Designing a minibinder for a Yersinia transcriptional regulator

The target is a helix-turn-helix transcriptional regulator from Yersinia, possibly a single domain of it, and the binder is a helical protein of 81 residues.

Target sequence: MKRQFKEKTVLSAFPEIREWISNKIENGNRVVTSDVVSISGYSRSYFLREFDYHHQISVSKYIKRERLYHALNKVLELKNSNTTLKEISITLGFPSQSSFSRAFKSYFGVSPSKYVLINALMDY

Starting binder: SEEEFARRVVAIAEEQARKVGSPKADKVYDEVARVVRENPGSLEEVLRQLRELQKEHPAFKPHVPLMMVNAYRVWSEIQAQ

Predicted complex (target, then binder):
Amino acid sequence: MKRQFKEKTVLSAFPEIREWISNKIENGNRVVTSDVVSISGYSRSYFLREFDYHHQISVSKYIKRERLYHALNKVLELKNSNTTLKEISITLGFPSQSSFSRAFKSYFGVSPSKYVLINALMDY
Amino acid sequence: SEEEFARRVVAIAEEQARKVGSPKADKVYDEVARVVRENPGSLEEVLRQLRELQKEHPAFKPHVPLMMVNAYRVWSEIQAQ
Repeated sequence: MKRQFKEKTVLSAFPEIREWISNKIENGNRVVTSDVVSISGYSRSYFLREFDYHHQISVSKYIKRERLYHALNKVLELKNSNTTLKEISITLGFPSQSSFSRAFKSYFGVSPSKYVLINALMDY
Repeated sequence: SEEEFARRVVAIAEEQARKVGSPKADKVYDEVARVVRENPGSLEEVLRQLRELQKEHPAFKPHVPLMMVNAYRVWSEIQAQ
């Protein structure tokens, strides 16, 4: 059965692929599932199946999660820059400010604005 | 109450650990839970120790600040009751 060989091969590539995703997000670059499949060098169906199997999360959900974690630091810029919440949501690839805020609150338990406010209160 | 503060914040930490789903995150969130359980009567001490934990684990930067925000929020909600 070829699964053992393929798992060994793709498994060794996963750390590099995750780092590539992280760097793209950090630099404000667009990254979607097809980009990740393309740089992996594997077929789409094989890569997506193996990624999900080994990470217990789909590539698309993994990318969304990483964007939201990056957003925790980006929204803090609202207090010290000309950056707006709308601009941050667009840079992070959300279709609207409200979809970003809902996803952020759903994942972290507080809205982006409340996160910023509480951080400011703690730092005063 | 102190018990309510600790219970709510620890529950948030455990939920966040499950969402991340990695052994490294589990370790960090266990440390957060310990800080809260040991200091249920002092938001100031919780925040102080979480700041120290953040310095010790810079690779886990977003997780500890998130828990500081949630500790502050929960404390404020309890005080407003």

The site is mostly helical and includes target R65, Y69 and L72 along with a stretch from S106 to D123. At the start, binder helix 1 meets target R65, Y69 and Y107, helix 3 reaches target M122, and helix 4 lies across the nonpolar side chains between them. All structures and binding outcomes here are computed, not measured.

Round 1 changes binder P to W at position 62 and M to I at position 68. In helix 4, the proline rests on target L72 and the methionine on target M122. What follows? Predicted binding is weaker, and no reliable complex emerges. The bulky tryptophan or the stiffer isoleucine may fit poorly.

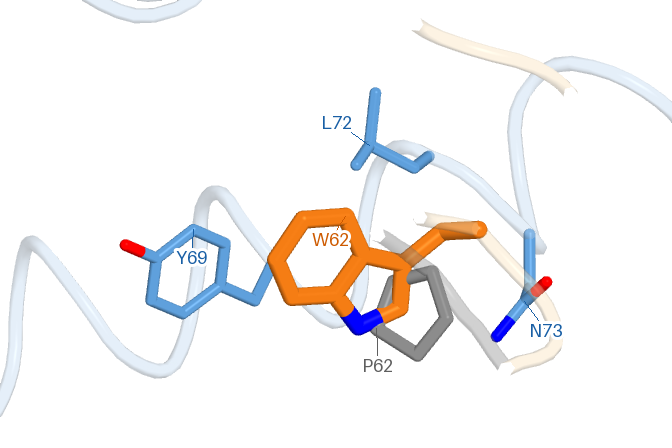
P to W at position 62 near target Y69, L72 and N73, with the old side chain gray, the new one orange and target residues blue. In every panel, a dashed line is a polar contact in that particular model; the text goes by what most predictions agree on, which may be fewer bonds.

Round 2 makes K to V at position 19 and L to M at position 66. The lysine lies against target Y107 and hydrogen-bonds to its backbone, while the leucine touches target F108. How does the pair fare? The predicted loss is large. With no dependable placement of the binder, neither change can be singled out.

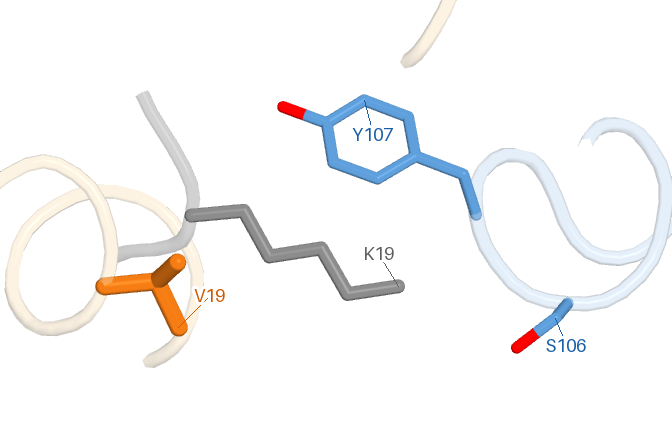
K to V at position 19, beside target S106 and Y107.

Round 3 brings V to M at position 69 and Y to I at position 72. The valine contacts target V110, Y115 and I118, and the tyrosine covers target I118, L121 and M122. What do different nonpolar shapes do here? The modelled interaction gets much weaker, and the binding position becomes uncertain. Isoleucine may cover too little of the patch, or methionine may crowd it.

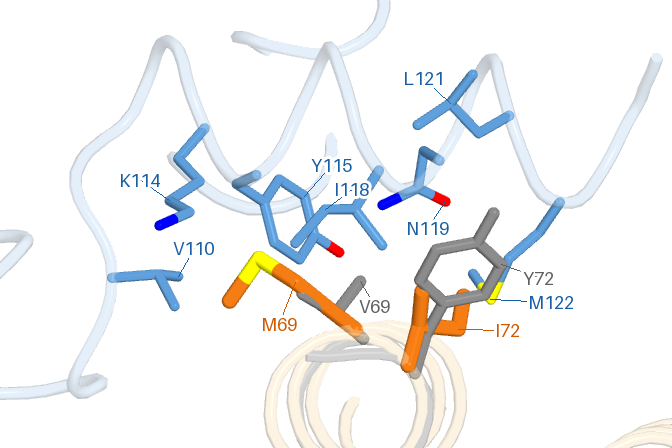
V to M at position 69 and Y to I at position 72, overlaid on the earlier complex near target Y115, I118 and M122.

Round 4 tries N to Q at position 70, which only grazes target F108 and V110, and Y to L at position 72, over target I118, L121 and M122. What is the result? Predicted affinity decreases sharply, without a trustworthy complex. Losing the aromatic ring is a plausible cause shared with round 3, though it is not isolated.

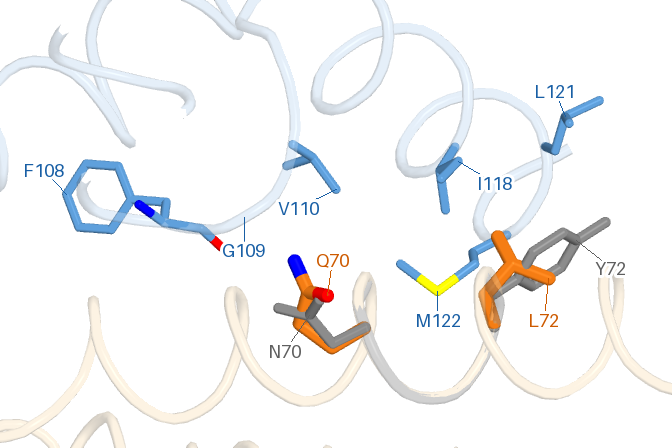
Y to L at position 72 and N to Q at position 70, overlaid on the earlier complex near target F108, I118 and M122.

Round 5 makes a single change in helix 1, V to E at position 20. The valine touches target Y69, and its backbone hydrogen-bonds to target R65. How does an acid fare? The predicted effect is strongly negative. The binder finds no clear placement, so contacts cannot explain the loss in this design.

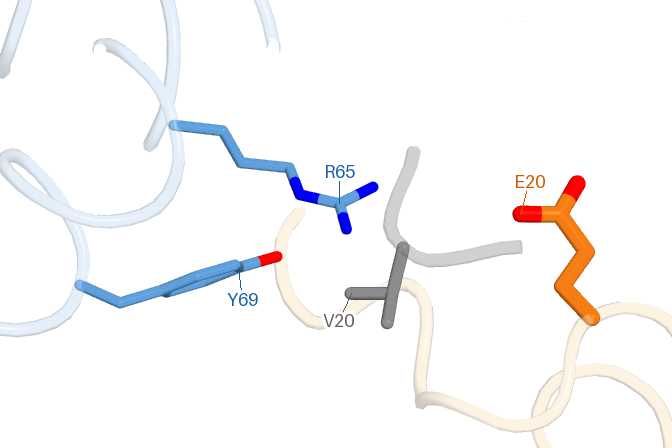
V to E at position 20, overlaid on the earlier complex beside target R65 and Y69.

Round 6 pairs L to V at position 66, against target F108, with N to H at position 70, at the fringe of target F108 and V110. Which way does it go? The result is a predicted loss, with the complex poorly defined. Valine may be too short, although histidine could also be responsible.

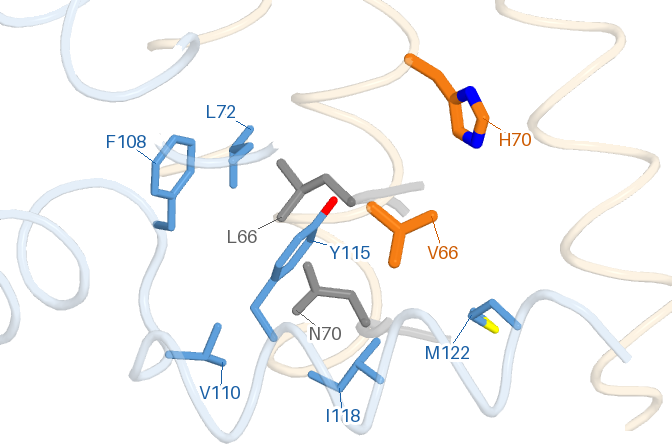
L to V at position 66 and N to H at position 70, near target L72, F108 and V110.

Round 7 introduces P to R at position 65 and V to T at position 69. The proline just brushes target Y115, and the valine contacts target V110, Y115 and I118. What do polar replacements do? Predicted affinity increases, and both changes enter the running best. Both new residues hydrogen-bond to target N119, and the arginine forms a salt bridge with target D123. Threonine still touches target Y115 and I118, so the pair probably helps by adding polar partners while keeping much of the packing.

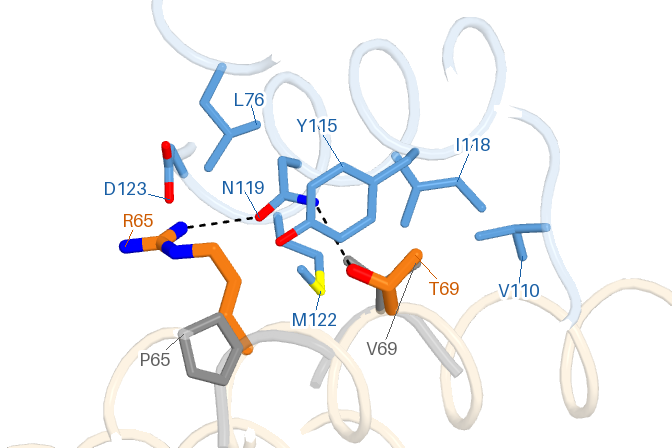
V to T at position 69 and P to R at position 65, near target Y115, N119 and D123.

Round 8 makes K to P at position 19 and T to D at position 69. The lysine hydrogen-bonds to target R65 and Y107, while the threonine meets target Y115, I118 and N119. What happens? Predicted binding is far weaker, and no credible arrangement appears. Proline may distort helix 1, and aspartate may bury a charge against nonpolar surface.

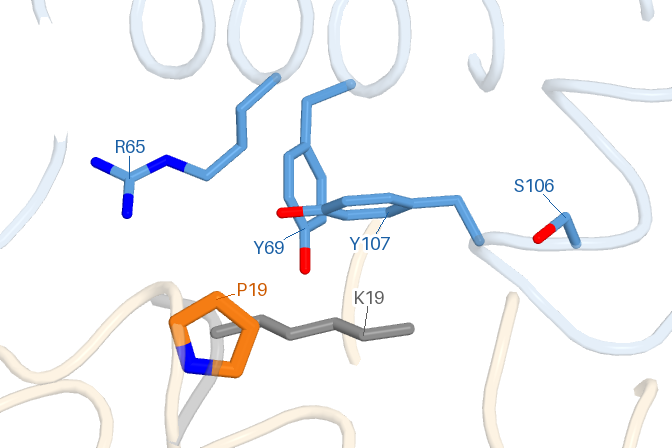
K to P at position 19, overlaid on the earlier complex near target R65 and Y107.

Round 9 tests K to V at position 19 alone, replacing the same lysine at target R65 and Y107. What is the effect? Predicted affinity is essentially unchanged, and the lysine stays. Valine touches both residues and keeps the backbone bond to target R65, but loses the bond to Y107. That bond seems dispensable here, which casts suspicion on methionine in round 2, although the background differed.

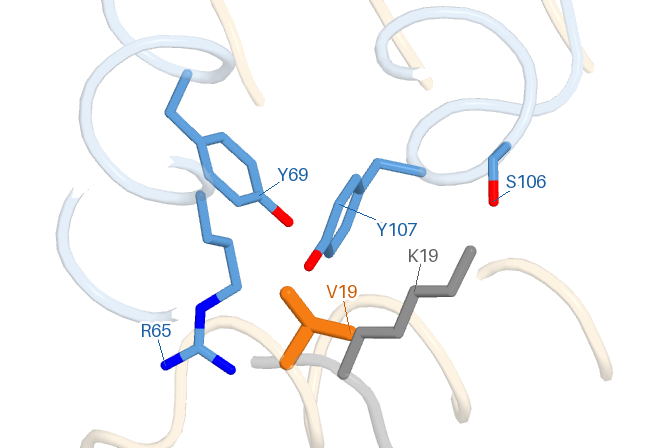
K to V at position 19, among target R65, S106 and Y107.

Round 10 changes Y to E at position 72, over target I118, L121 and M122, and R to V at position 73, loosely near target G109, V110, K114 and I118. How does the interface respond? The modelled interaction gets weaker. Glutamate reaches only target I118, and valine remains marginal. Uncovering the nonpolar patch is the likelier cause.

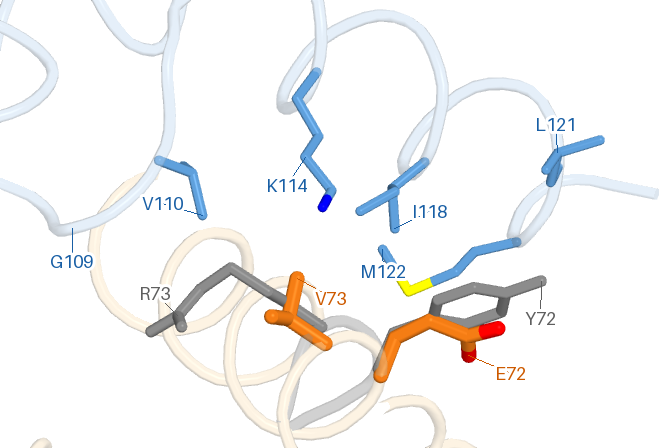
Y to E at position 72 and R to V at position 73, near target I118, L121 and M122.

Round 11 makes S to D at position 22, in a loop with no lasting target contact, and P to D at position 62, against target L72. What do two acids do? They bring a predicted gain and join the running best. Binder D22 has no stable partner, and D62 only skims target Y69, L72, N73 and Y115. Binder K19 gains hydrogen bonds with target S106 and Y107, while binder R65 loses its salt bridge. The new side chains' contacts explain little, so a shift in seating may be responsible.

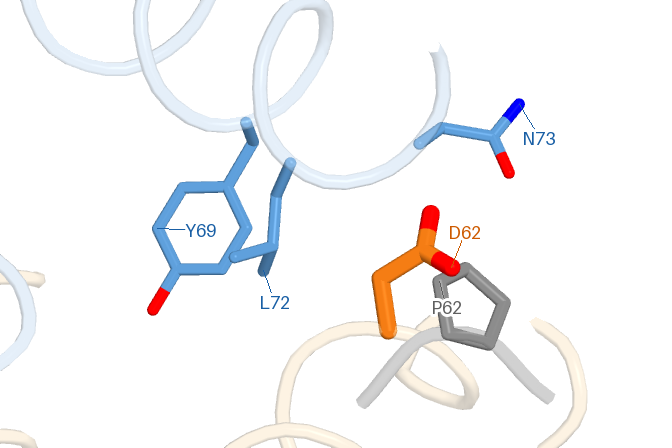
P to D at position 62, near target Y69, L72 and N73.

Round 12 combines K to R at position 19, bonded to target S106 and Y107, with L to F at position 66, among target L72, F108 and Y115. How do larger side chains fare? The predicted effect is negative. Phenylalanine keeps those neighbors, but arginine loses the S106 bond and binder Q16 loses its bond to target Y107. Binder R65 regains its salt bridge yet leaves target L76 and Y115. Extra bulk may displace the binder.

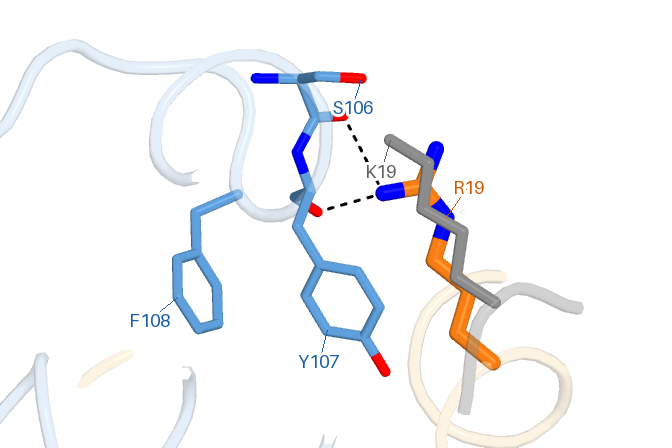
K to R at position 19, beside target S106, Y107 and F108.

Round 13 alters helix 3 with L to I at position 47 and R to N at position 51. The leucine touches target M122, and the arginine hydrogen-bonds to its backbone. What comes of this? Predicted binding holds about level, and neither change is kept. Isoleucine preserves the contact while asparagine finds no steady partner, suggesting that this hydrogen bond contributes little.

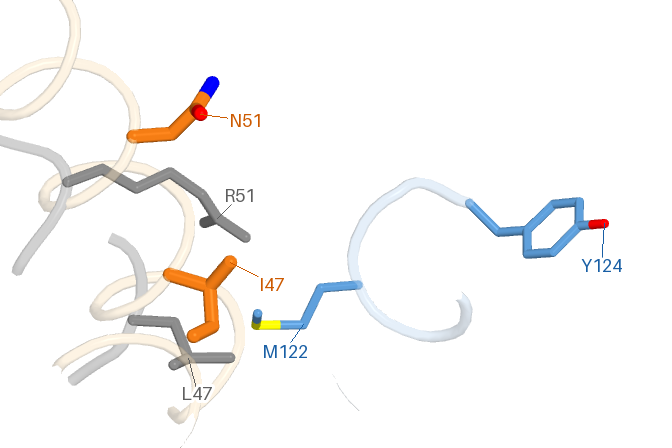
L to I at position 47 and R to N at position 51, near target M122 and Y124.

Round 14 tries G to W at position 21, a loop residue just touching target R65, and N to Q at position 70, now bonded to the backbone of target F108. What is the outcome? The modelled interaction stays much the same, as does the running best. Tryptophan reaches target H55 and Q56, glutamine keeps the bond, and the salt bridge returns. Contacts lost by binder K19 and R65 may offset these additions.

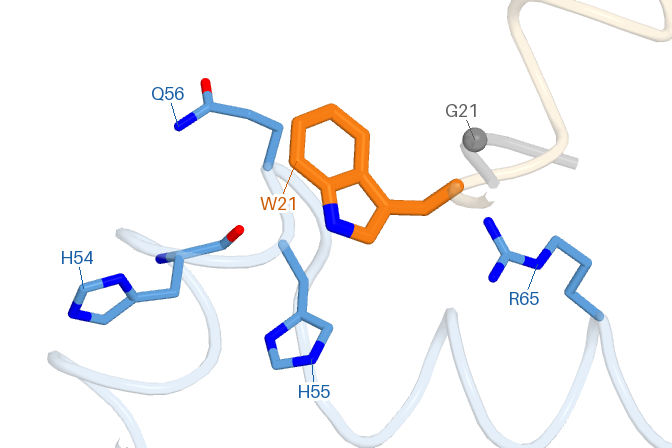
G to W at position 21 near target H55, Q56 and R65, with the old binder overlaid on the new complex.

Round 15 makes R to F at position 65, against target L76, Y115 and N119, and M to L at position 68, against target M122. What does a more nonpolar face do? Predicted affinity decreases steeply, leaving no convincing complex. Phenylalanine offers nothing to target N119 or D123 by way of polar bonding, though leucine may contribute to the loss.

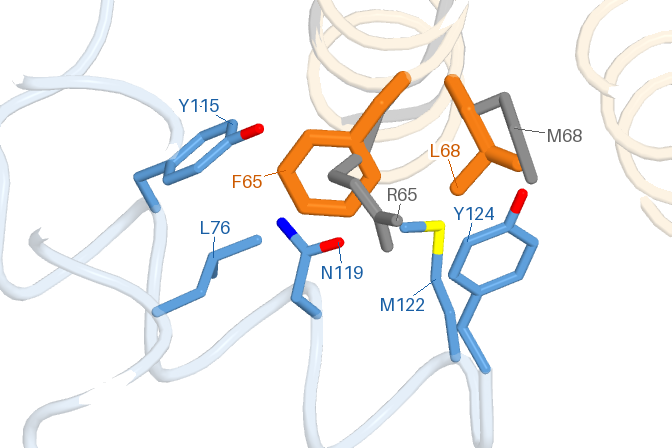
R to F at position 65 and M to L at position 68, overlaid on the earlier complex near target Y115, N119 and M122.

Round 16 brings R to E at position 65 and L to E at position 66. The arginine contacts target L76, Y115 and N119, and the leucine target L72, F108 and Y115. How do glutamates fare? A large predicted loss follows, with the binder's position unresolved. One acid may repel target D123, and the other probably suits its nonpolar surroundings poorly.

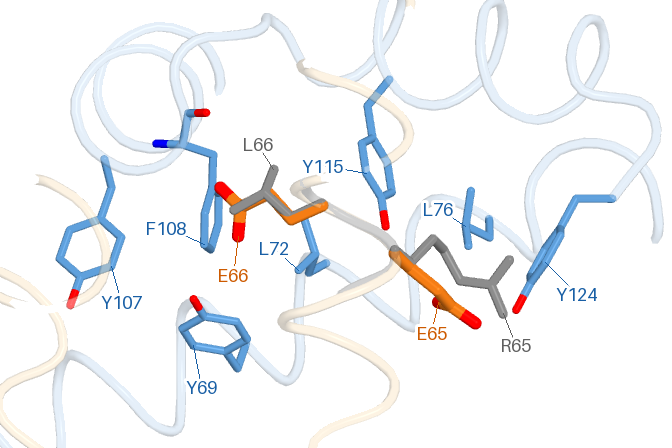
R to E at position 65 and L to E at position 66, overlaid on the earlier complex near target L72, F108 and Y115.

Round 17 uses R to Y at position 65, beside target L76, Y115 and N119, and M to V at position 68, on target M122. What happens with this pair? Predicted binding is weaker. Tyrosine hydrogen-bonds to target N119, and both newcomers touch target M122 and Y124. However, binder T69 and R51 lose their hydrogen bonds and binder L66 leaves target Y115, so the new contacts seem to come at their neighbors' expense.

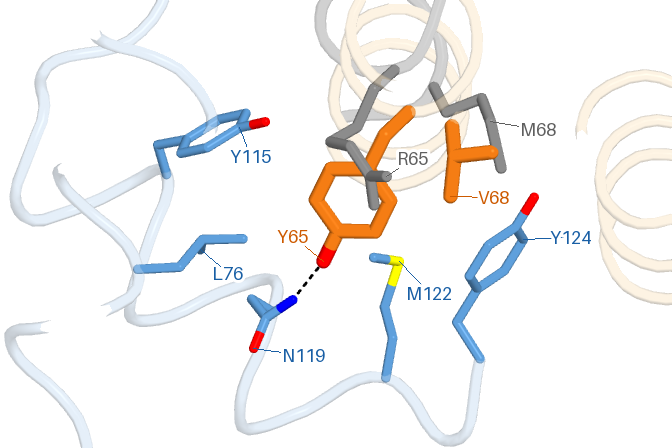
R to Y at position 65 and M to V at position 68, near target N119, M122 and Y124.

Round 18 makes V to E at position 20 in the current running best, where valine still touches target Y69 and bonds through its backbone to target R65. What does it do here? The modelled interaction gets stronger, and glutamate is carried forward. It keeps the backbone bond, lies against target R65, Y69 and Y107, and hydrogen-bonds to Y69. Binder R65 also recovers its salt bridge. The same change caused a large predicted loss in round 5, so its benefit probably depends on the seating established since then.

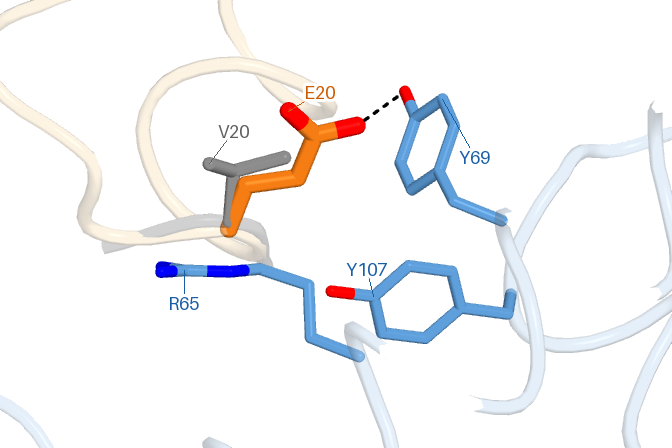
V to E at position 20, among target R65, Y69 and Y107.

Round 19 pairs K to S at position 19, bonded to target S106 and Y107, with T to I at position 69, which meets target Y115, I118 and N119. Which way does this go? The predicted effect is strongly negative. Serine scarcely reaches target Y107, and isoleucine adds contact with target V110 and M122 but cannot hydrogen-bond to N119. Binder Y29 also loses its bond to target Y69. The added packing apparently cannot repay these losses.

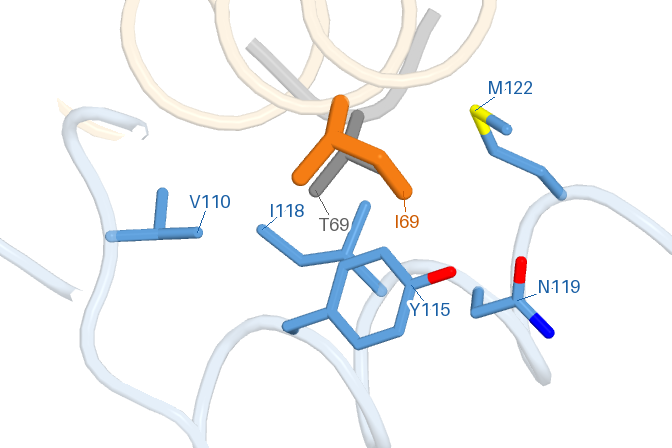
T to I at position 69, near target Y115, I118 and N119.

The best design overall comes from round 18 and carries E20, D22, D62, R65 and T69. Its predicted binding is far stronger than at the start, and its interface is modelled with confidence.

Final binder: SEEEFARRVVAIAEEQARKEGDPKADKVYDEVARVVRENPGSLEEVLRQLRELQKEHPAFKDHVRLMMTNAYRVWSEIQAQ

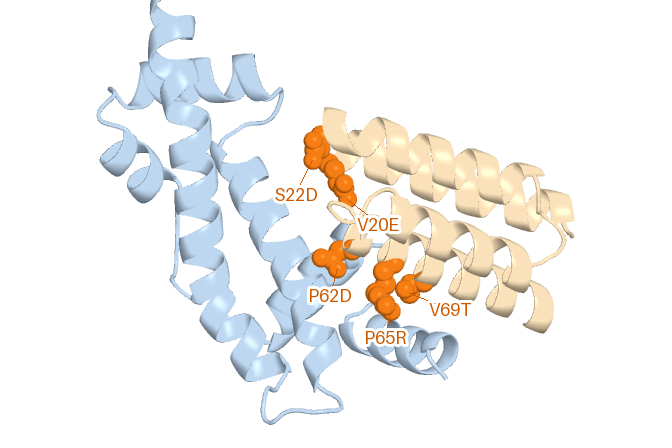
The whole final complex, with the target pale blue, the binder pale orange and the changed side chains as orange spheres.

The predictions favor a nonpolar center on binder helix 4: leucine at 66 against target L72 and F108, methionine at 68 against target M122, and tyrosine at 72 across target I118, L121 and M122. Beside it, they favor arginine at 65 and a small hydroxyl-bearing threonine at 69, serving target N119 and D123. On helix 1, position 19 needs a side chain that reaches target Y107, while glutamate at 20 suits target R65 and Y69 once the other changes, including the aspartates at 22 and 62, are present. Binder positions 21, 47 and 51 appear more tolerant. The predictions disfavor acids at 65, 66, 69 or 72, loss of the ring at 72, and bulk that displaces polar bonds, though most of that evidence comes from paired changes.